The target was a bacterial YlxR domain-containing protein, or possibly one domain of it: MKRDRRPRRSCLGCNAADGQSALLRIVIEHSGELKVDRLGTGRGGYLHQMESCWESFLRRKSLYRAFRQEVTRPAKEKLVLALRAGY

The starting design was a 93-residue minibinder: QREREARRRIRRMERRLERMLEYYMRNGAGEEGLAELRRVNRRLMRLLLRQIDRAERLGDRRERRRYFELAQRIDRRFLRRFNRLKRRLRRAQ

The predicted pose of the binder on its target:
């Protein structure tokens, strides 16, 4: 059994740090669309798979530090709906 | 035409989910009942996501907003009752 040795990351919703195995990794595509990326590399954000964290994430005014570009509210909304649909 | 059919499918699915939730709220839900509820809600959310994707491709901002708000309303009501059923099951174990 292998433990997760990766650094802890803060959730984009609640700001609490957690192990990466407890978080969904979120990346932004060239189109500006947000996606869950379980296998990819590169810059991304992290988000608990919890309704309260998703609601807080939607209320965030800026995600520039995580994604190094503007993230529109429609893009955040679509990601949350995809998470609710079981991505 | 296709839009009307999609709306009917979504409403049929919404009514099915509501009936299931009413039943389980009265009678309690086991693990299989909870799994069934989750599967039906996820299918409904996928139907709504497809309509949102279509509205985006067509540039129809009003329909996009309408479907997204409907999806949020349905899922919030679902999660509230679903989580209550989960807590009831855990207390019974």
């Amino acid at each position: 059994m292998k433990r997760d040795r990766r650094p802890r990351r803060s959730c984009l919703g609640c700001n609490a740090a957690d192990g990466q195995s407890a978080l969904l990794r979120i990346v932004i595509e060239h189109s500006g669309e947000l996606k869950v990326d379980r296998l990819g590399t590169g810059r991304g954000g992290y988000l608990h798979q919890m309704e309260s964290c998703w609601e807080s994430f939607l209320r965030r005014k800026s995600l520039y530090r995580a994604f190094r570009q503007e993230v529109t509210r429609p893009a955040k909304e679509k990601l949350v709906l995809a998470l609710r649909a079981g991505y | 035409q296709r839009e009307r059919e999609a709306r009917r499918r979504i409403r049929r699915m919404e009514r099915r989910l509501e009936r299931m939730l009413e039943y389980y709220m009265r009678n309690g839900a086991g693990e299989e009942g909870l799994a069934e509820l989750r599967r039906v809600n996820r299918r409904l959310m996928r139907l709504l996501l497809r309509q949102i994707d279509r509205a985006e491709r067509l540039g129809d901002r009003r329909e996009r907003r309408r479907y997204f708000e409907l999806a949020q309303r349905i899922d919030r009501r679902f999660l509230r009752r679903f989580n209550r059923l989960k807590r009831r099951l855990r207390r019974a174990q």

The site was mostly helical, centred on the target's P74, E77, K78, L81, A82, R84 and A85. Around these lay E51, E55, L58 and R73, the strand residue E33, and the loop residues G86 and Y87. The binder met this surface with its second and third helices. All structures and binding effects here are model predictions, and experiments might show otherwise.

Each candidate was built on the reference, the best design up to that point, and compared with it.

## Candidate 1: M45L

M45L, in helix 2, made the modelled interaction stronger. Methionine had rested against the target's R84 and A85; leucine kept both and added L81. Its branched, less flexible side chain probably fitted this nonpolar patch better. L45 was carried forward.

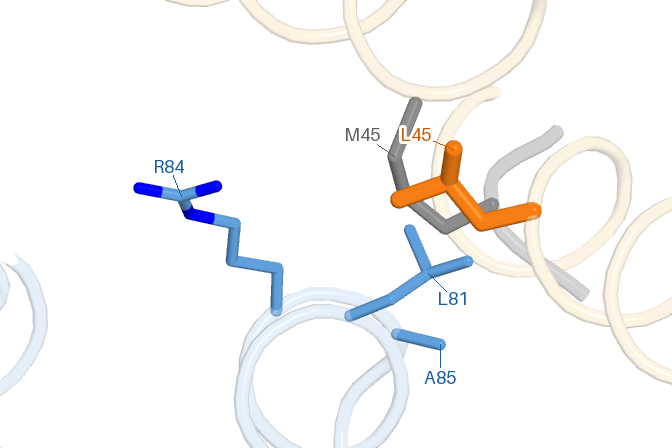
M45L beside target L81, R84 and A85, with the old side chain gray, the new one orange and target residues blue. Each close-up shows one of several predicted models, with close polar atoms joined by dashes; only those that persist from model to model count as bonds in the text.

## Candidate 2: L49Y

Predicted affinity was far lower with L49Y. One turn further along helix 2, leucine had lain against the target's L81 and A82. With tyrosine, no reliable binding arrangement emerged, suggesting that the space could not take a large ring with a polar tip.

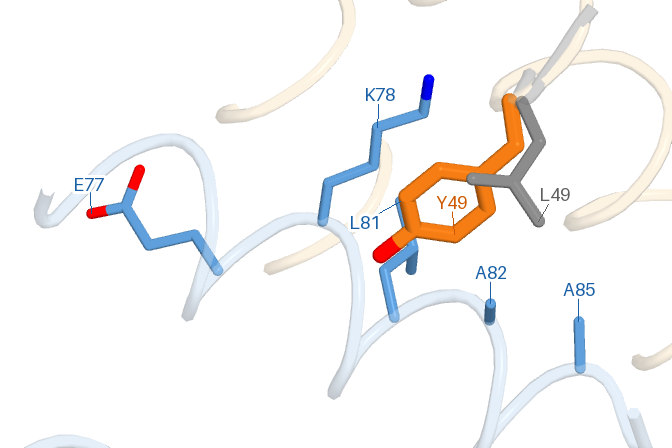
L49Y laid onto the earlier design's pose, with target E77, K78, L81, A82 and A85.

## Candidate 3: D53E

D53E, also in helix 2, was predicted to stabilize the complex. Aspartate had formed a salt bridge with the target's K78 but sat near the like-charged E33. Glutamate packed against K78 instead, without the bridge or the close approach to E33, and binder L79 regained contact with target E51. Relieved repulsion may have helped. E53 entered the reference.

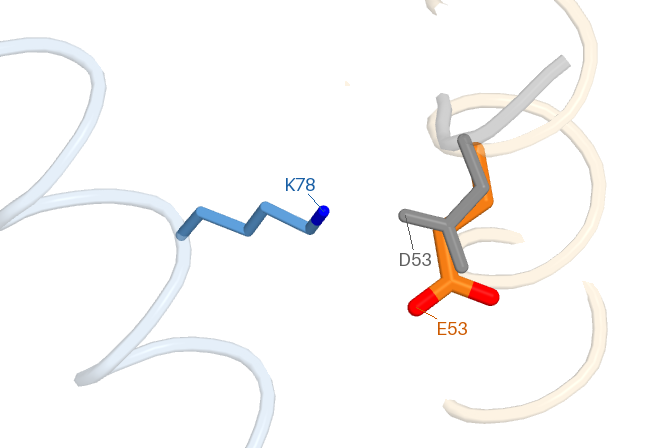
D53E next to the target's K78.

## Candidate 4: F68L

The modelled interaction got weaker with F68L, in helix 3. Phenylalanine had covered the target's E77 and L81, whereas leucine touched P74 and E77. Binder R64 lost its hydrogen bond to the P74 backbone, a possible cost, although it gained a salt bridge with target E33 and binder Q72 reached E77.

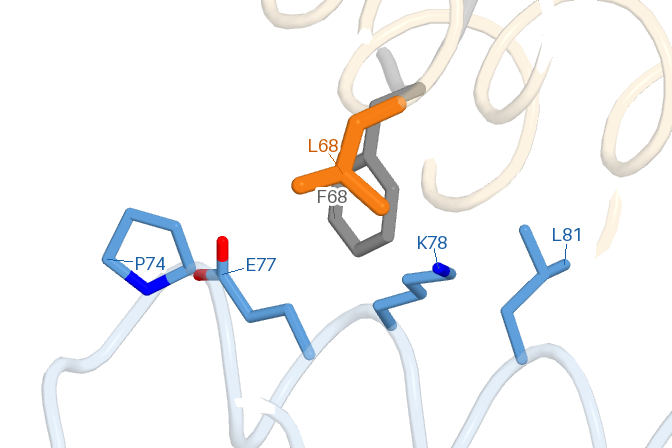
F68L among target P74, E77, K78 and L81.

## Candidate 5: Q72V

Q72V lowered predicted affinity. This helix 3 glutamine had no consistent partner, and valine only grazed the target's E77 and L81. Binder L45 lost contact with L81, and L79 with target E51. Valine is a poor helix former and may have disturbed the surrounding packing.

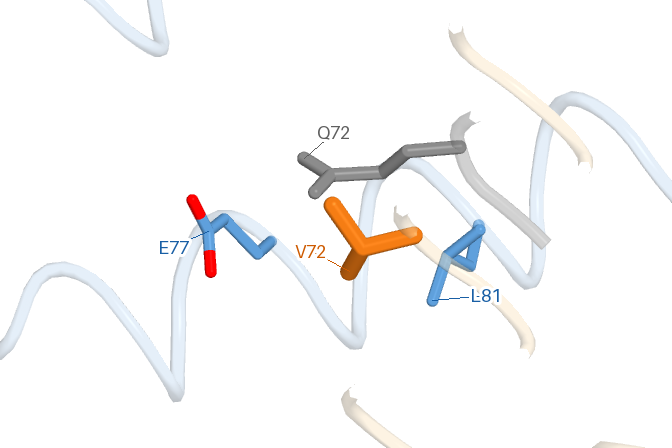
Q72V with the target's E77 and L81.

## Candidate 6: E53L

E53L was predicted to be severely damaging. Glutamate had lain against the target's K78, and with leucine the binder could not be placed with confidence. A hydrocarbon side chain could offer the lysine packing but no countercharge, which was probably what mattered.

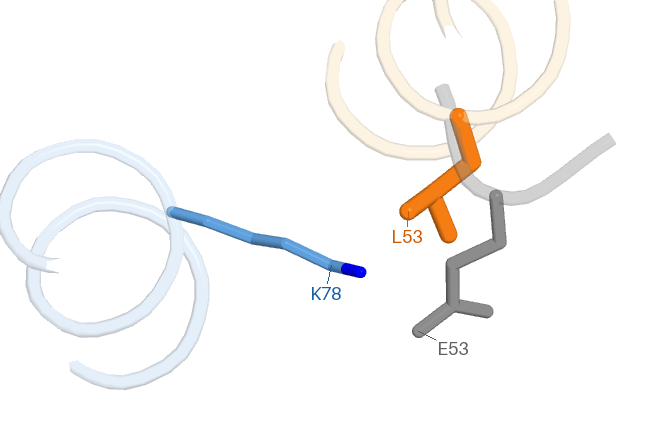
E53L alongside target K78.

## Candidate 7: R64T

R64T, in helix 3, was predicted to destabilize the complex. Arginine had donated a hydrogen bond to the backbone of the target's P74. Threonine, presumably too short, made no lasting contact, and new packing between binder F68 and target K78 did not compensate.

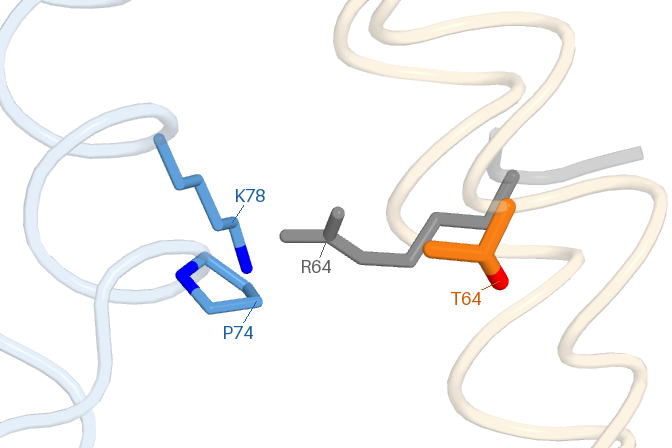
R64T near target P74 and K78.

## Candidate 8: E56D

With E56D, in helix 2, predicted affinity was lower. Glutamate had both packed against the target's K78 and formed a salt bridge with it. Aspartate kept only the bridge, and binder E53 also lost its packing on K78. The extra methylene seemed to help the acids settle around the lysine.

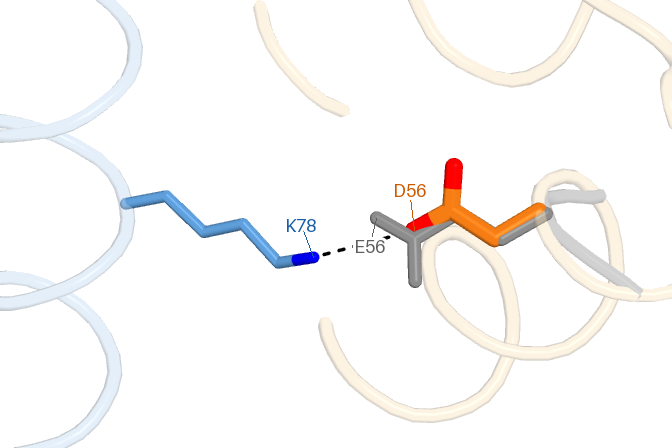
E56D and target K78, with the old binder laid onto the new pose.

## Candidate 9: E56K

E56K greatly weakened the modelled interaction. In place of glutamate's salt bridge and packing, it brought a positive charge to face the target's K78. No dependable pose was found, consistent with attraction having turned into repulsion.

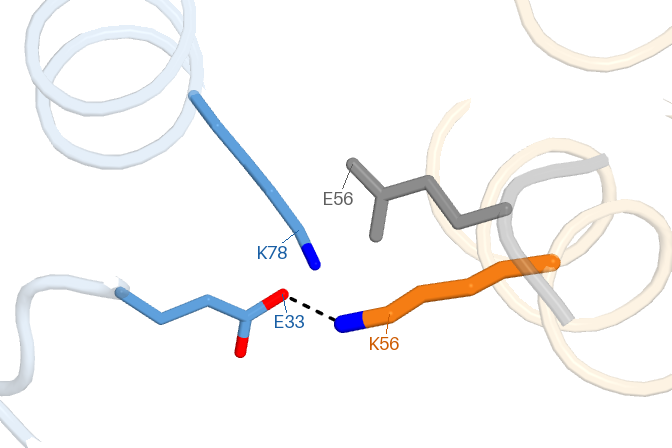
E56K with the target's E33 and K78.

## Candidate 10: E53Q

E53Q was predicted to destabilize the complex markedly. Glutamine has nearly the shape of glutamate, yet it only brushed the target's K78. Binder R64 lost its hydrogen bond to target P74, while R46 gained packing on target A85. So close a substitution pointed to the negative charge as the important feature.

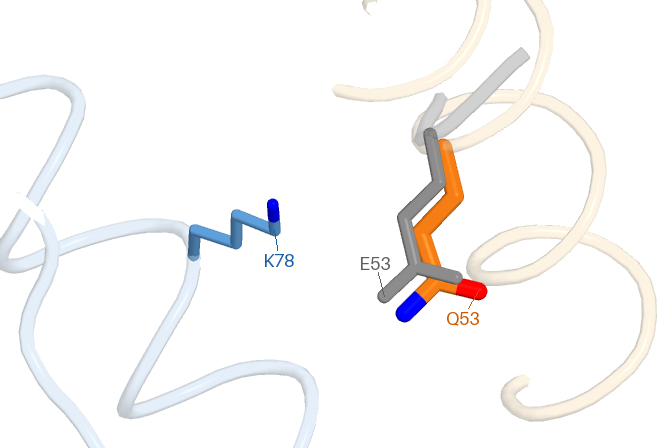
E53Q beside target K78.

## Candidate 11: E56A

Predicted affinity fell steeply with E56A. Alanine removed the acid that had paired with and packed on the target's K78, and left the binder without a credible pose. Since it introduced no repulsion, losing the glutamate was apparently harmful in itself.

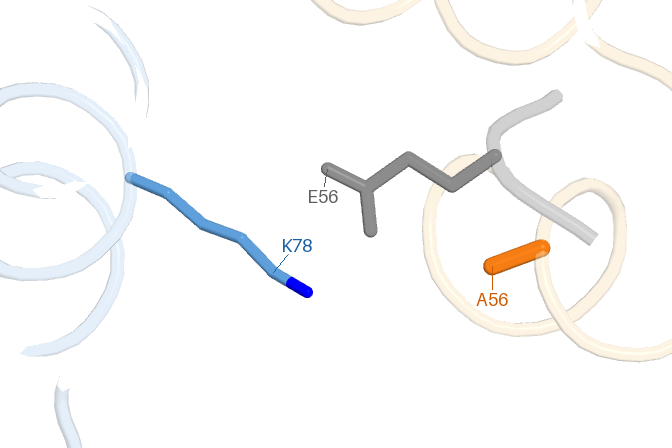
E56A opposite the target's K78.

## Candidate 12: R64K

R64K made the modelled interaction weaker. Lysine kept the charge but lost the hydrogen bond to the target's P74 and found no regular partner. Among other shifts, binder R42 left target G86 and R46 gained packing on A85. Taken with threonine, this suggested a need for arginine's reach and guanidinium group.

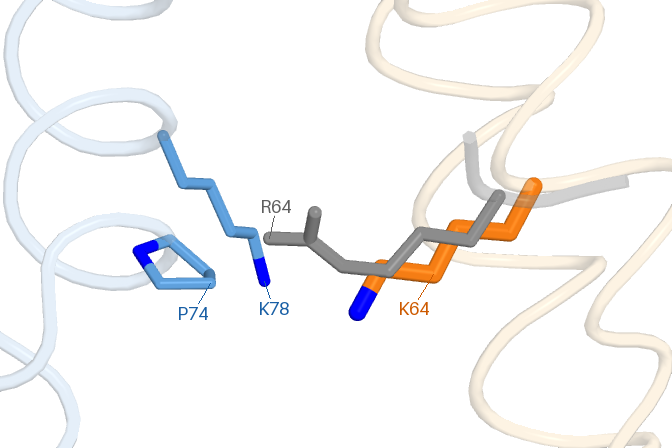
R64K with target P74 and K78.

## Candidate 13: D75S

D75S, in helix 3, was predicted to be advantageous. Aspartate had packed and formed a salt bridge with the target's R84, but lay close to the acidic E51. Serine scarcely touched R84, while binder R46 and L49 both gained contact with target Y87. Removing the repulsion and adding that packing plausibly outweighed the lost bridge. S75 was kept.

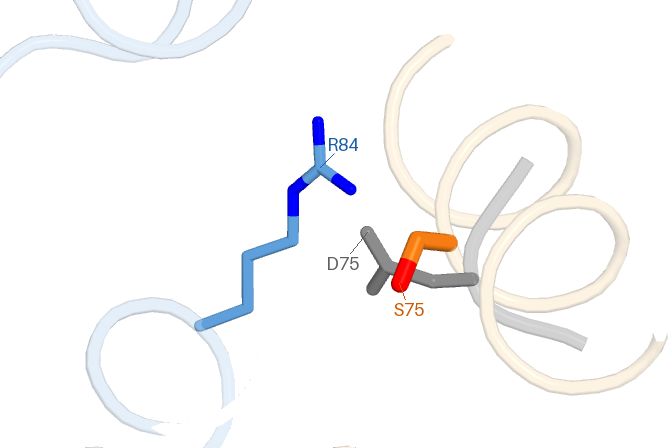
D75S next to the target's R84.

## Candidate 14: L85I

L85I was predicted to be tolerated, with essentially no change. Neither side chain at this helix 3 position engaged the target consistently. A salt bridge appeared between binder R65 and target E77 without evident benefit, and the reference kept leucine.

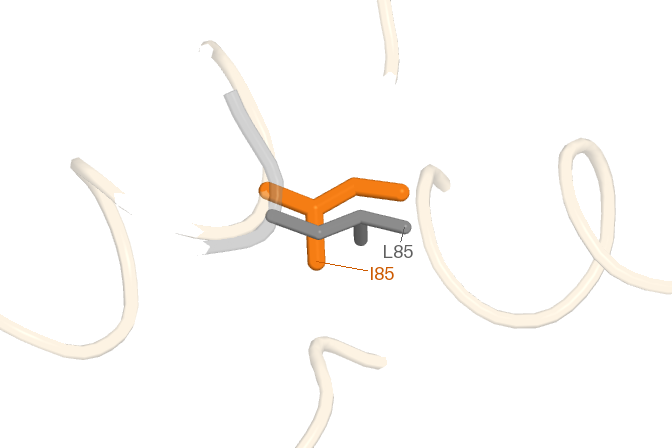
L85I, with no target residue close enough to be drawn.

## Candidate 15: F68L

Tried again on the updated reference, F68L left predicted affinity about the same. Leucine again gave up the target's L81, this time touching P74, E77 and K78, and binder R42 and R46 lost packing on target G86 and Y87. The added K78 contact may have offset these losses, so the earlier penalty seemed to depend on context. F68 stayed.

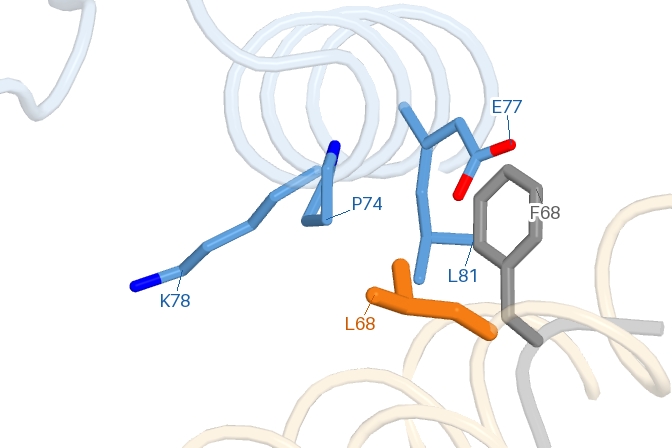
F68L in the updated reference, with target P74, E77, K78 and L81.

## Candidate 16: R46L

R46L, in helix 2, was predicted to be damaging. Arginine had hydrogen-bonded to the backbone of the target's A85 and packed on Y87; leucine merely rested on A85. Binder R42, L49 and F68 also lost contacts, and new ones from R38 to target Y87 and R76 to target E55 did not make up the difference. The backbone bond probably anchored this end of the interface.

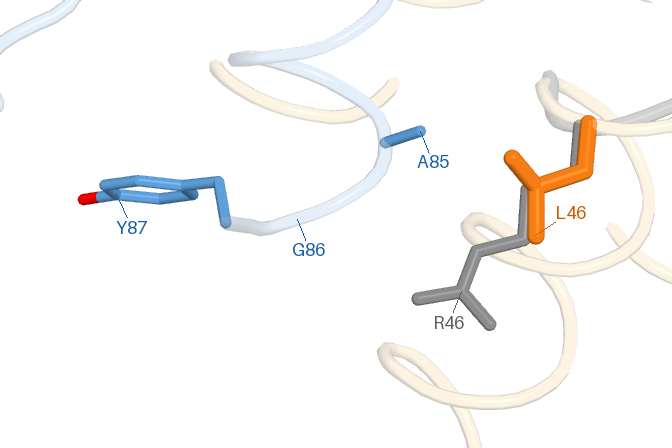
R46L beside target A85, G86 and Y87.

## Candidate 17: A71S

A71S, in helix 3, raised predicted affinity. Serine packed on the target's L81 just as alanine had. Binder Q72 gained a hydrogen bond to target R84, while E56 and F68 lost packing on K78 and L81, respectively. The new bond may have contributed, but the contacts did not clearly explain the gain. S71 joined the reference.

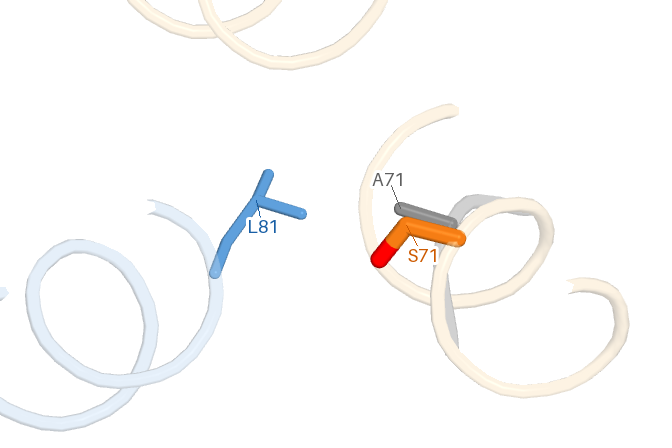
A71S against the target's L81.

## Candidate 18: L49I

The modelled interaction got much weaker with L49I. Leucine now touched the target's K78, L81, A82 and Y87, and isoleucine retained only L81. Binder R42 lost its packing on target A85 and G86, and R46 its hydrogen bond to A85. Branching nearer the backbone probably unseated helix 2; as with tyrosine, shape appeared decisive.

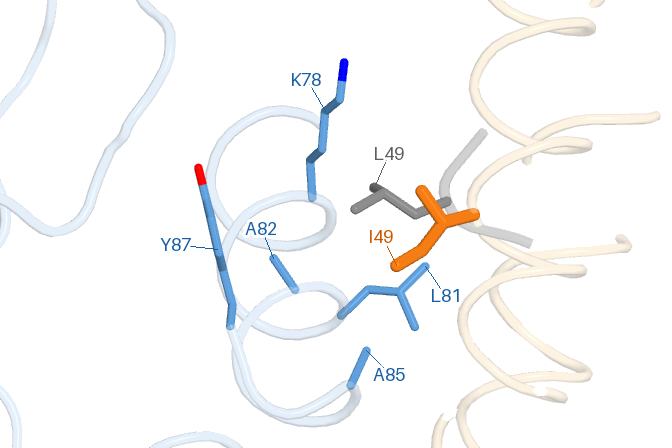
L49I among target K78, L81, A82, A85 and Y87.

## Candidate 19: E53D

The reversion E53D was predicted to be roughly neutral. Glutamate by now both packed on the target's K78 and formed a salt bridge with it, and aspartate kept the bridge. The earlier approach to target E33 did not recur, perhaps explaining why either acid now served. E53 was retained.

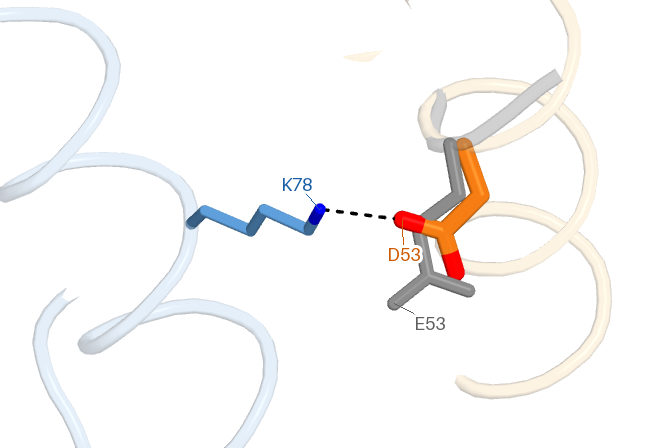
E53D with the target's K78.

## The final design

The best design carried M45L + D53E + A71S + D75S. Its predicted affinity was far higher than that of the start, and its interface was modelled with confidence.

Its sequence was: QREREARRRIRRMERRLERMLEYYMRNGAGEEGLAELRRVNRRLLRLLLRQIERAERLGDRRERRRYFELSQRISRRFLRRFNRLKRRLRRAQ

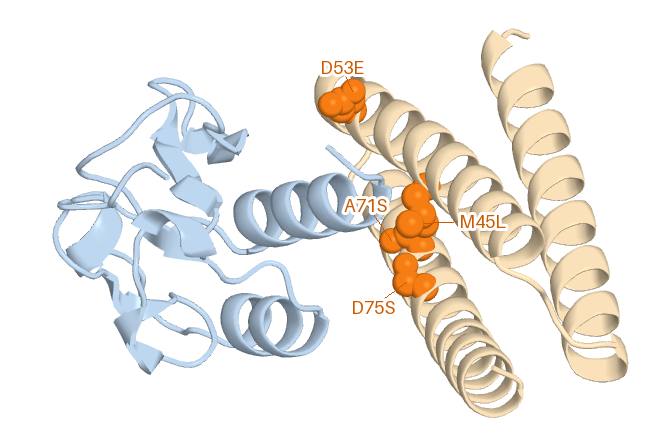
The final complex, with the target pale blue, the binder pale orange and the side chains that differ from the start as orange spheres.

## What the target wants

The predictions favored a closely fitted nonpolar centre over the target's L81, A82 and A85, supplied by leucines at binder positions 45 and 49. Position 49 accepted neither tyrosine nor isoleucine. Position 68 was more forgiving, although leucine never improved on phenylalanine.

For the target's K78, they favored two acids: glutamate at binder position 56, and glutamate or, in the later context, aspartate at 53. Neutralizing either acid, or reversing the charge at 56, was among the most damaging modelled changes.

At the two ends, arginines at binder positions 46 and 64 were preferred, donating hydrogen bonds to the target backbone at A85 and P74. Along helix 3, the predictions favored serines at 71 and 75, near the target's L81 and R84, and glutamine over valine at 72. An acid close to the target's E51 appeared best avoided, even at the price of a salt bridge.